# Side-chain swaps in a nanobody against the RimO TRAM domain

The starting design was a 126-residue nanobody (VHH) modelled against the TRAM domain of the ribosomal protein uS12 methylthiotransferase RimO from Francisella philomiragia subsp. philomiragia. Its CDR3 loop lay across target strands and loops rich in acidic side chains. All structures and binding outcomes here came from prediction rather than measurement.

Target sequence: QRFVGTEQQVIIDVINKDENYAIGRTKYDAPEVDGQVIIGDALERNLKVGEFATVEITESTEYDLIAD

Starting nanobody: AVQLQASGGGFVQPGGSLRLSCAASGFTSDSYAMGWFRQAPGKEREFVSAINLRDDSTYYADSVKGRFTISRDNSKNTVYLQMNSLRAEDTATYYCARSVPFLRSNYDRYRLYGVWGQGTQVTVSS

Predicted complex (target, then binder):
């Protein structure tokens, strides 16, 4: 939960255009962020696979982070 | 692709009631939350209510608590918003939306909803 409320750099792996979200990874290899980052509003943010984006972490689950 | 159809809007006098429905076509799953937002002319989109389909937990904006109730049918394909004790300030276009997968908090952040229905108009006037 230490990442909630922080901005993180995330590299974009996948964009789901139909549902307007992206999936990425942080550059840090930490136990509490061992999974994916799910990023909302990907299309209006012009997120692209292979680029870094700065996102705000809004939630931490057991395996994933959620950001916008 | 998933599509959402909101319906049930109309004209009602202050103090009246309406029930909105949001039907999802396409695959659904309990990994999502469903939400209602509203927008009056010249105003920004405002969170109204959400339901987490995994555990049926519900969330409401302070302005609607005690008057509005969100629910869903057994199939989880349709979500309802029962609106009681309607006021003039509830006049708006109401939109339903489906969240990103696995949302468990911050249901009021519209950027965390990736699929949106077309709106249904609710007008509360004498």
């Amino acid at each position: 939960q230490r990442f909630v409320g922080t901005e993180q750099q995330v590299i974009i792996d996948v964009i789901n255009k139909d549902e307007n979200y992206a999936i990425g990874r942080t550059k840090y290899d930490a136990p509490e962020v061992d999974g994916q980052v799910i990023i909302g509003d990907a299309l209006e943010r012009n997120l692209k696979v292979g680029e870094f984006a700065t996102v705000e972490i809004t939630e931490s689950t057991e395996y994933d982070l959620i950001a916008d | 692709a998933v599509q959402l159809q909101a319906s049930g809007g109309g004209f009602v006098q202050p103090g009246g009631s309406l029930r909105l429905s949001c039907a999802a076509s396409g695959f659904t799953s309990d990994s999502y939350a469903m939400g209602w937002f509203r927008q009056a002319p010249g105003k920004e989109r405002e969170f109204v209510s959400a339901i987490n389909l995994r555990d049926d937990s519900t969330y409401y904006a302070d302005s609607v608590k005690g008057r509005f109730t969100i629910s869903r049918d057994n199939s989880k394909n349709t979500v309802y918003l029962q609106m009681n004790s309607l006021r003039a300030e509830d006049t708006a276009t109401y939109y339903c939306a489906r969240s990103v997968p696995f949302l468990r908090s911050n249901y009021d952040r519209y950027r965390l909803y990736g699929v949106w229905g077309q709106g249904t108009q609710v007008t509360v006037s004498s």

Numbering is sequential along each chain and follows no antibody scheme. Residues belong to the nanobody unless marked as the target's.

Y32 in CDR1 joined R98 and V115 in CDR3 around target E19, while V100, P101 and F102 covered the patch formed by target Y21 and I38. Residues 104–106 hydrogen-bonded along target T58 and E59. R109 formed salt bridges with target E56 and D68, R111 paired with target D41, and L112 rested against target D68. This design was the first baseline.

## V100→S/G114→L

With V100→S/G114→L, predicted binding was much weaker. V100 had nestled against target Y21 and I38, and G114 had only grazed target D18, E19 and N20. The variant could not be placed reliably, so its contacts were unknown. Serine may have given up nonpolar contact, or leucine may have crowded a space suited to glycine.

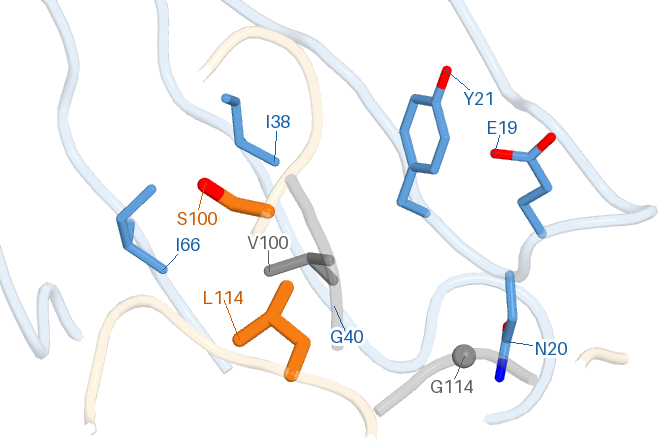
V100→S/G114→L near target E19, N20, Y21 and I38, with old side chains in gray, new ones in orange and target residues in blue. Here and below, any dashes link polar atoms that lie close in one sampled model; the text goes by what most predictions agree on, which may be fewer bonds.

## S105→K/L112→T

The S105→K/L112→T pair was expected to reduce affinity. S105 had hydrogen-bonded to target E59 through both backbone and side chain, and L112 had leaned on target D68. No dependable pose emerged to show whether lysine reached the glutamate. Losing the serine hydroxyl or shortening the leucine could have outweighed any charge attraction.

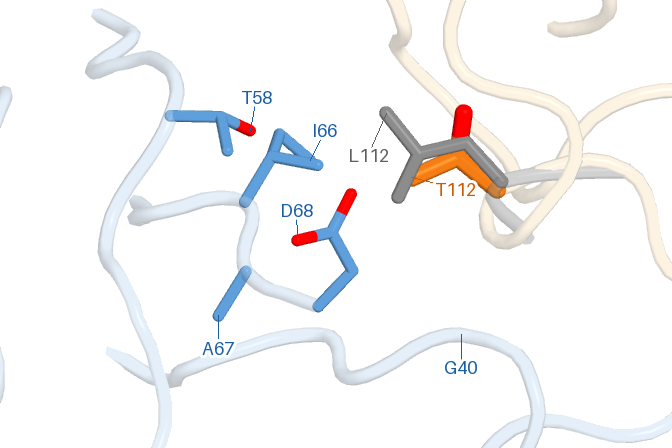
L112→T beside target T58, I66 and D68.

## P101→A/L112→I

Predicted binding became far weaker with P101→A/L112→I. The P101 ring had touched target Y21, and L112 had met target D68, but the variant's placement was uncertain. Both swaps kept nonpolar character while changing shape: alanine frees a backbone that proline restrains, and isoleucine branches closer to the backbone than leucine. Either might have disturbed the loop.

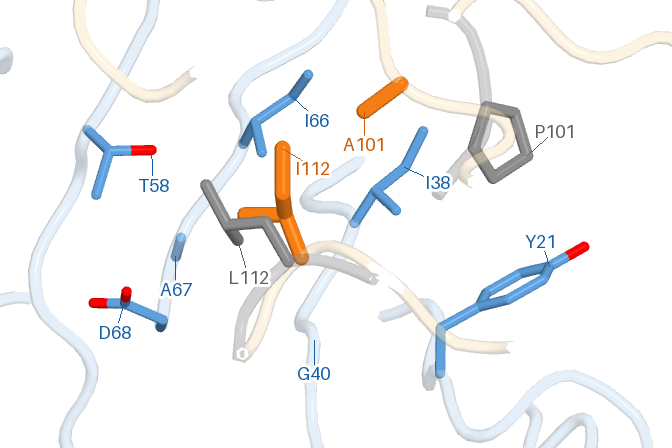
P101→A/L112→I laid onto the earlier design's pose, near target Y21, I38, I66 and D68.

## N106→V

The single swap N106→V was expected to reduce affinity sharply. The N106 amide had hydrogen-bonded to the backbone of target T58, which a valine side chain cannot do. The model found no trustworthy arrangement for the variant. Within the starting loop, that bond may have helped hold the segment against the target strand.

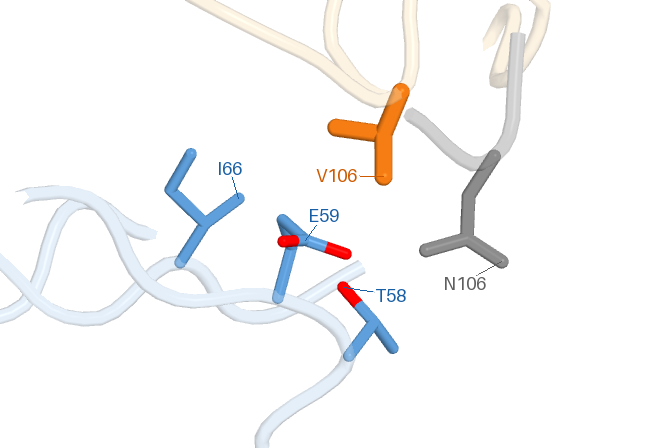
N106→V next to target T58, E59 and I66.

## S105→Y/R111→S

Predicted binding was stronger with S105→Y/R111→S, and this variant became the baseline. Y105 kept the backbone bond to target E59 and lay against that residue in place of serine's side-chain bond, while R104 lost its packing there.

R111 had formed a salt bridge with target D41 but also sat near the like-charged target R45. S111 retained the backbone pairing and close contact with target D41, and it touched and hydrogen-bonded to target D68. Less repulsion and a new polar bond plausibly helped, although neither swap was tested alone.

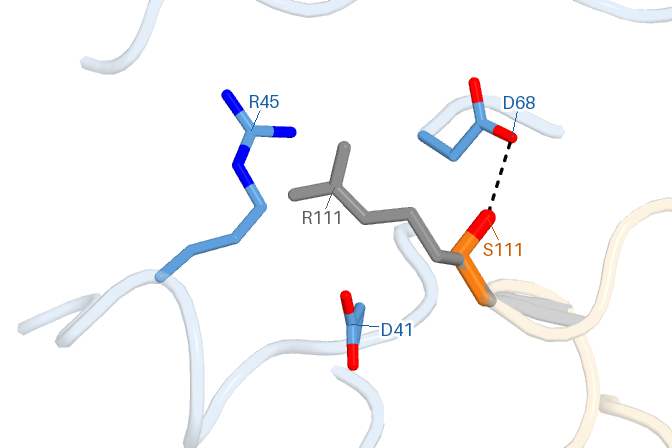
R111→S among target D41, R45 and D68.

## N106→L/S111→R

Against the new baseline, N106→L/S111→R gave much weaker predicted binding. Leucine could not supply the N106 side-chain bond to target T58, and arginine replaced the hydroxyl that had bonded to target D68. Repulsion from target R45 may also have returned, but the complex was too uncertain to confirm this.

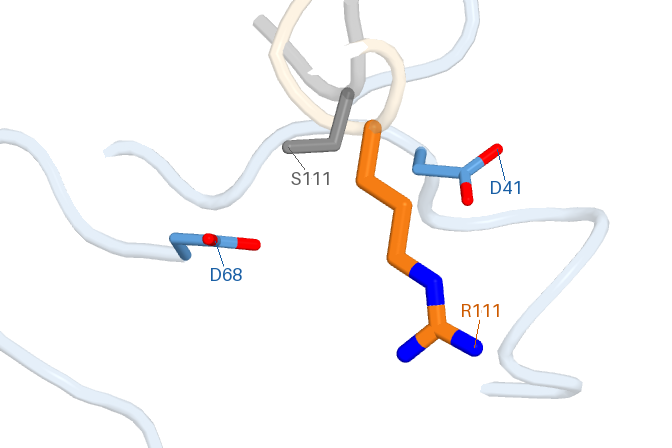
S111→R beside target D41 and D68.

## R109→Y/G114→Y

A large drop in predicted affinity followed R109→Y/G114→Y. R109 had bridged target E56 and D68 while lying against target T58, and neutral tyrosine cannot reproduce that charge pairing. The other tyrosine put a bulky ring where glycine had skimmed target D18 through N20. With no reliable pose, either change remained a possible cause.

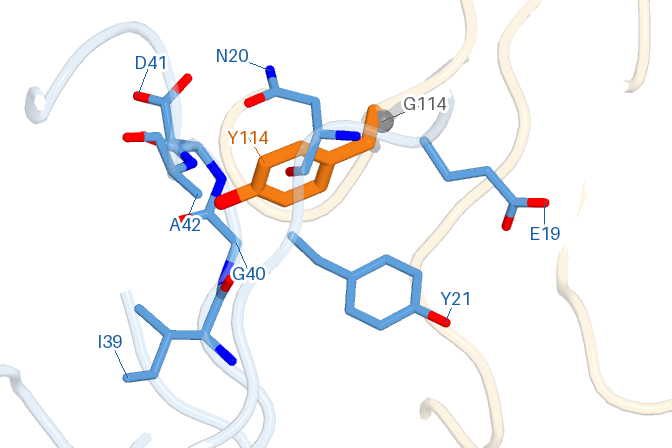
G114→Y laid onto the earlier design's pose, near target E19, N20, Y21 and D41.

## L103→M/R109→L

The L103→M/R109→L swaps were expected to reduce affinity greatly. In the baseline, L103 made nonpolar contact with target I66, and R109 paired with target E56 and D68. The variant had no well-defined placement. Leaving those carboxylates without a positive partner was a plausible cost, though the more flexible methionine could also have contributed.

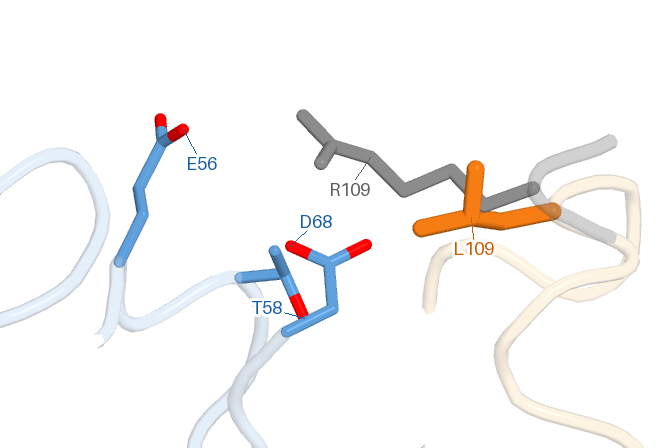
R109→L facing target E56, T58 and D68.

## R104→N/Y105→S

The R104→N/Y105→S swaps were expected to enhance affinity and were carried forward. N104 kept the backbone bond to target E59, and the restored S105 traded tyrosine's packing for a side-chain hydrogen bond to the same residue. R104 had been contributing only a backbone contact, so its long charged side chain may have been dispensable. The baseline now differed from the start by R104→N/R111→S, showing that tyrosine was not needed for a predicted gain.

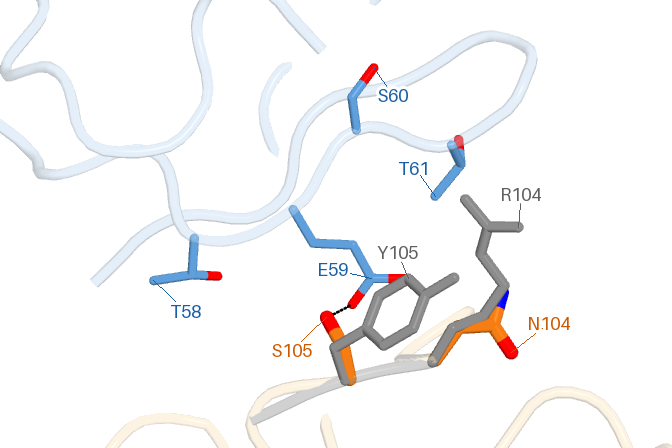
R104→N/Y105→S along target T58, E59, S60 and T61.

## S111→H

On its own, S111→H made predicted binding far weaker. Histidine preserved the backbone pairing with target D41 and still touched target D68, but its side-chain hydrogen bond moved from the latter to the former. Elsewhere, V100 lost contact with target Y21. The larger ring may have shifted the loop, suggesting that a small hydrogen-bond donor fitted better between these aspartates.

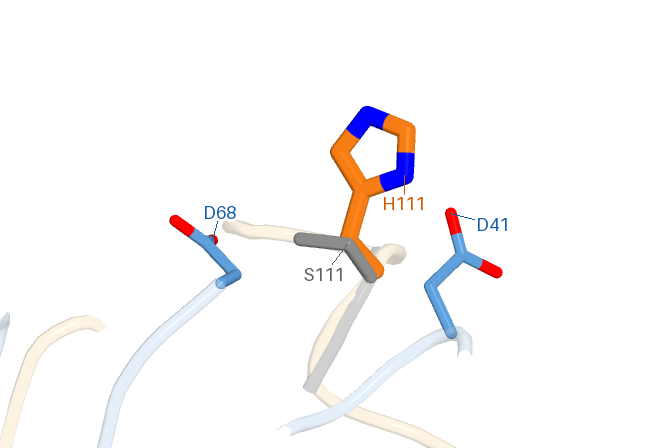
S111→H with target D41 and D68.

## N104→F

Predicted binding was weaker after N104→F. Phenylalanine maintained the backbone bond to target E59 and added contact with target T61, but neighbouring L103 came away from target I66. Accommodating the ring apparently cost a more useful nonpolar contact than it supplied.

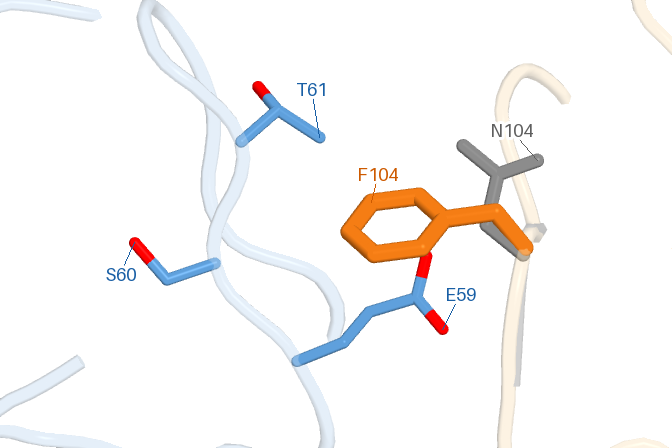
N104→F near target E59, S60 and T61.

## S105→R/L112→Q

Together, S105→R/L112→Q were expected to reduce affinity substantially. R105 kept the backbone bond to target E59 and lay against it, but lost serine's side-chain bond and formed no salt bridge. Where L112 had rested on target T58 and D68, Q112 hydrogen-bonded to both and to the backbone of target A67. The added bonds did not translate into a gain, perhaps because burying polar groups also strips them of water.

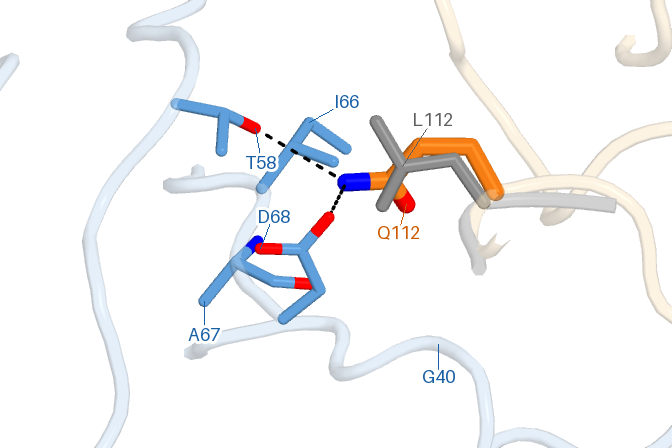
L112→Q among target T58, I66, A67 and D68.

## R109→S/G114→P

The R109→S/G114→P variant showed much weaker predicted binding. Serine lacked both the reach and the charge with which R109 had engaged target E56 and D68. Proline would also restrict the backbone where glycine had passed close to target E19. The model settled on no credible pose, and the two effects could not be separated.

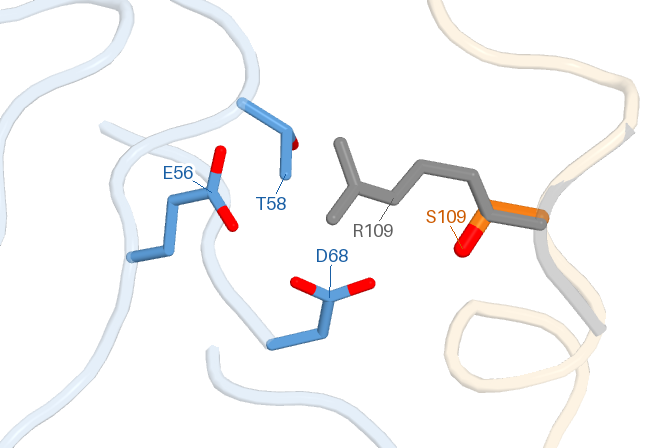
R109→S laid onto the earlier design's pose, with target E56, T58 and D68.

## L103→W/R109→K

Predicted affinity fell steeply with L103→W/R109→K, and the new contacts could not be assigned. Lysine preserved the positive charge but lacked arginine's broad guanidinium group, which may have been needed to span target E56 and D68. Alternatively, tryptophan may have been too large for the place L103 occupied against target I66.

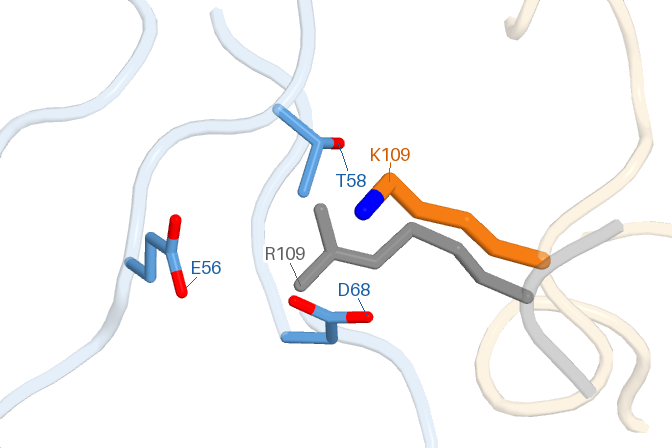
R109→K opposite target E56, T58 and D68.

## P101→A/L103→F

For P101→A/L103→F, predicted binding was far weaker. The swaps replaced the proline touching target Y21 and the leucine touching target I66, and left the pose unresolved. Both variants containing P101→A fared poorly, consistent with a role for proline in shaping the loop, but each carried a second swap that could have been responsible.

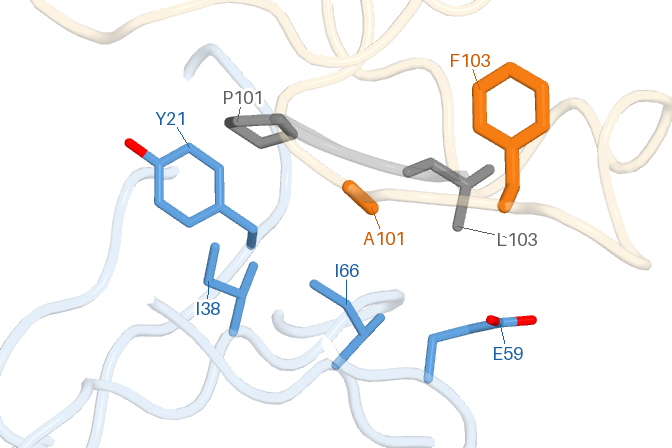
P101→A/L103→F near target Y21, I38, E59 and I66.

## N106→V

Applied to the baseline carrying N104 and S111, N106→V was expected to enhance affinity, and it was kept. The asparagine's bond to the backbone of target T58 gave way to a bond from the V106 backbone to target E59. L112 also gained contact with target I66.

The same swap had sharply weakened predicted binding in the starting design, which differed only in having arginine at 104 and 111. Its effect therefore depended on one or both of those positions. Valine favors an extended backbone, which perhaps suited the target strand once the surrounding loop had changed.

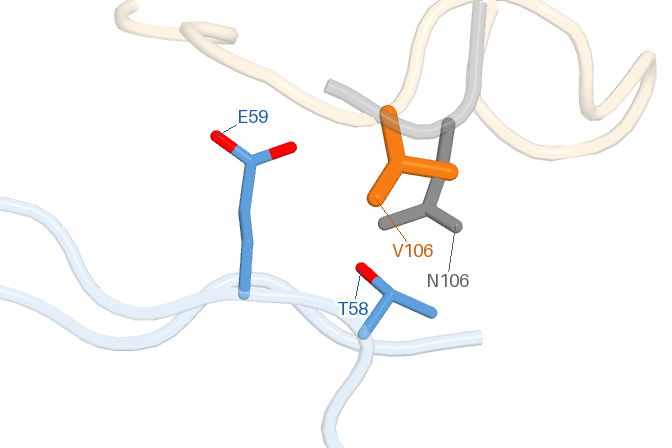
N106→V alongside target T58 and E59.

## D56→G/F102→L

Predicted binding was essentially unchanged by D56→G/F102→L, so the baseline was retained. Nanobody position 56, in CDR2, made no lasting target contact as either residue. L102 met target I38 as phenylalanine had, and P101 gained contact there too. A smaller nonpolar side chain thus appeared adequate at 102.

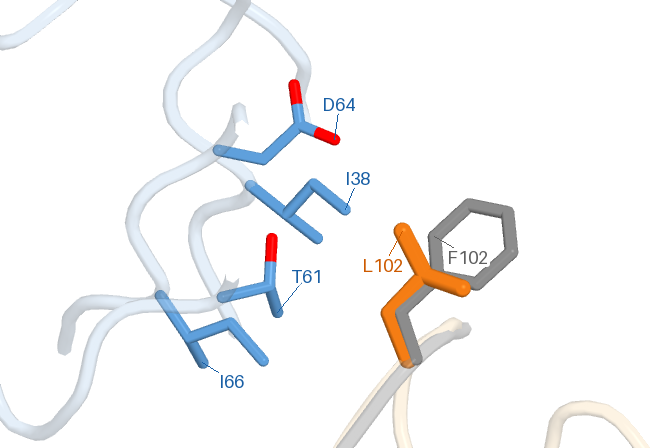
F102→L near target I38, T61, D64 and I66.

## R104→N/N106→V/R111→S

The best design overall carried R104→N/N106→V/R111→S, with position 105 back at its original serine. Its predicted binding was much stronger than that of the start, and its interface was modelled with moderate confidence.

Final nanobody: AVQLQASGGGFVQPGGSLRLSCAASGFTSDSYAMGWFRQAPGKEREFVSAINLRDDSTYYADSVKGRFTISRDNSKNTVYLQMNSLRAEDTATYYCARSVPFLNSVYDRYSLYGVWGQGTQVTVSS

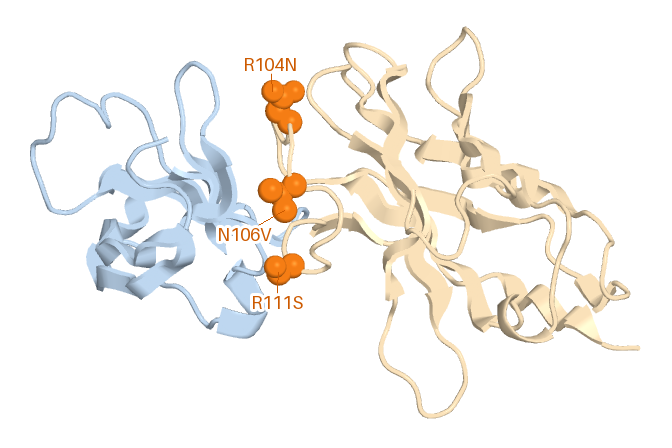
The whole final complex, with the target in pale blue, the nanobody in pale orange and the side chains changed by R104→N/N106→V/R111→S as orange spheres.

## What the predictions favored

The predictions favored a CDR3 that combined backbone hydrogen bonds with nonpolar cover. Residues 104–106 all bonded to target E59 through their backbones, with asparagine, serine and valine the preferred combination. Valine helped only after the arginines at 104 and 111 had been replaced. V100, P101, F102 and L103 covered target Y21, I38 and I66, with leucine also tolerated at 102, and L112 extended that cover over target T58, I66 and D68.

The acidic residues appeared to need precisely placed partners: arginine at 109 for target E56 and D68, and a small hydroxyl side chain at 111 between target D41 and D68. Y32, R98 and V115 stayed at target E19 but were never varied.

Single swaps argued against phenylalanine at 104 and histidine at 111. Paired swaps argued, less conclusively, against replacing V100, P101, L103, R109, L112 or G114. Despite the target's acidity, the predictions did not favor simply adding positive charge: every variant that introduced lysine or arginine had weaker predicted binding, and the best design had two fewer arginines than the start.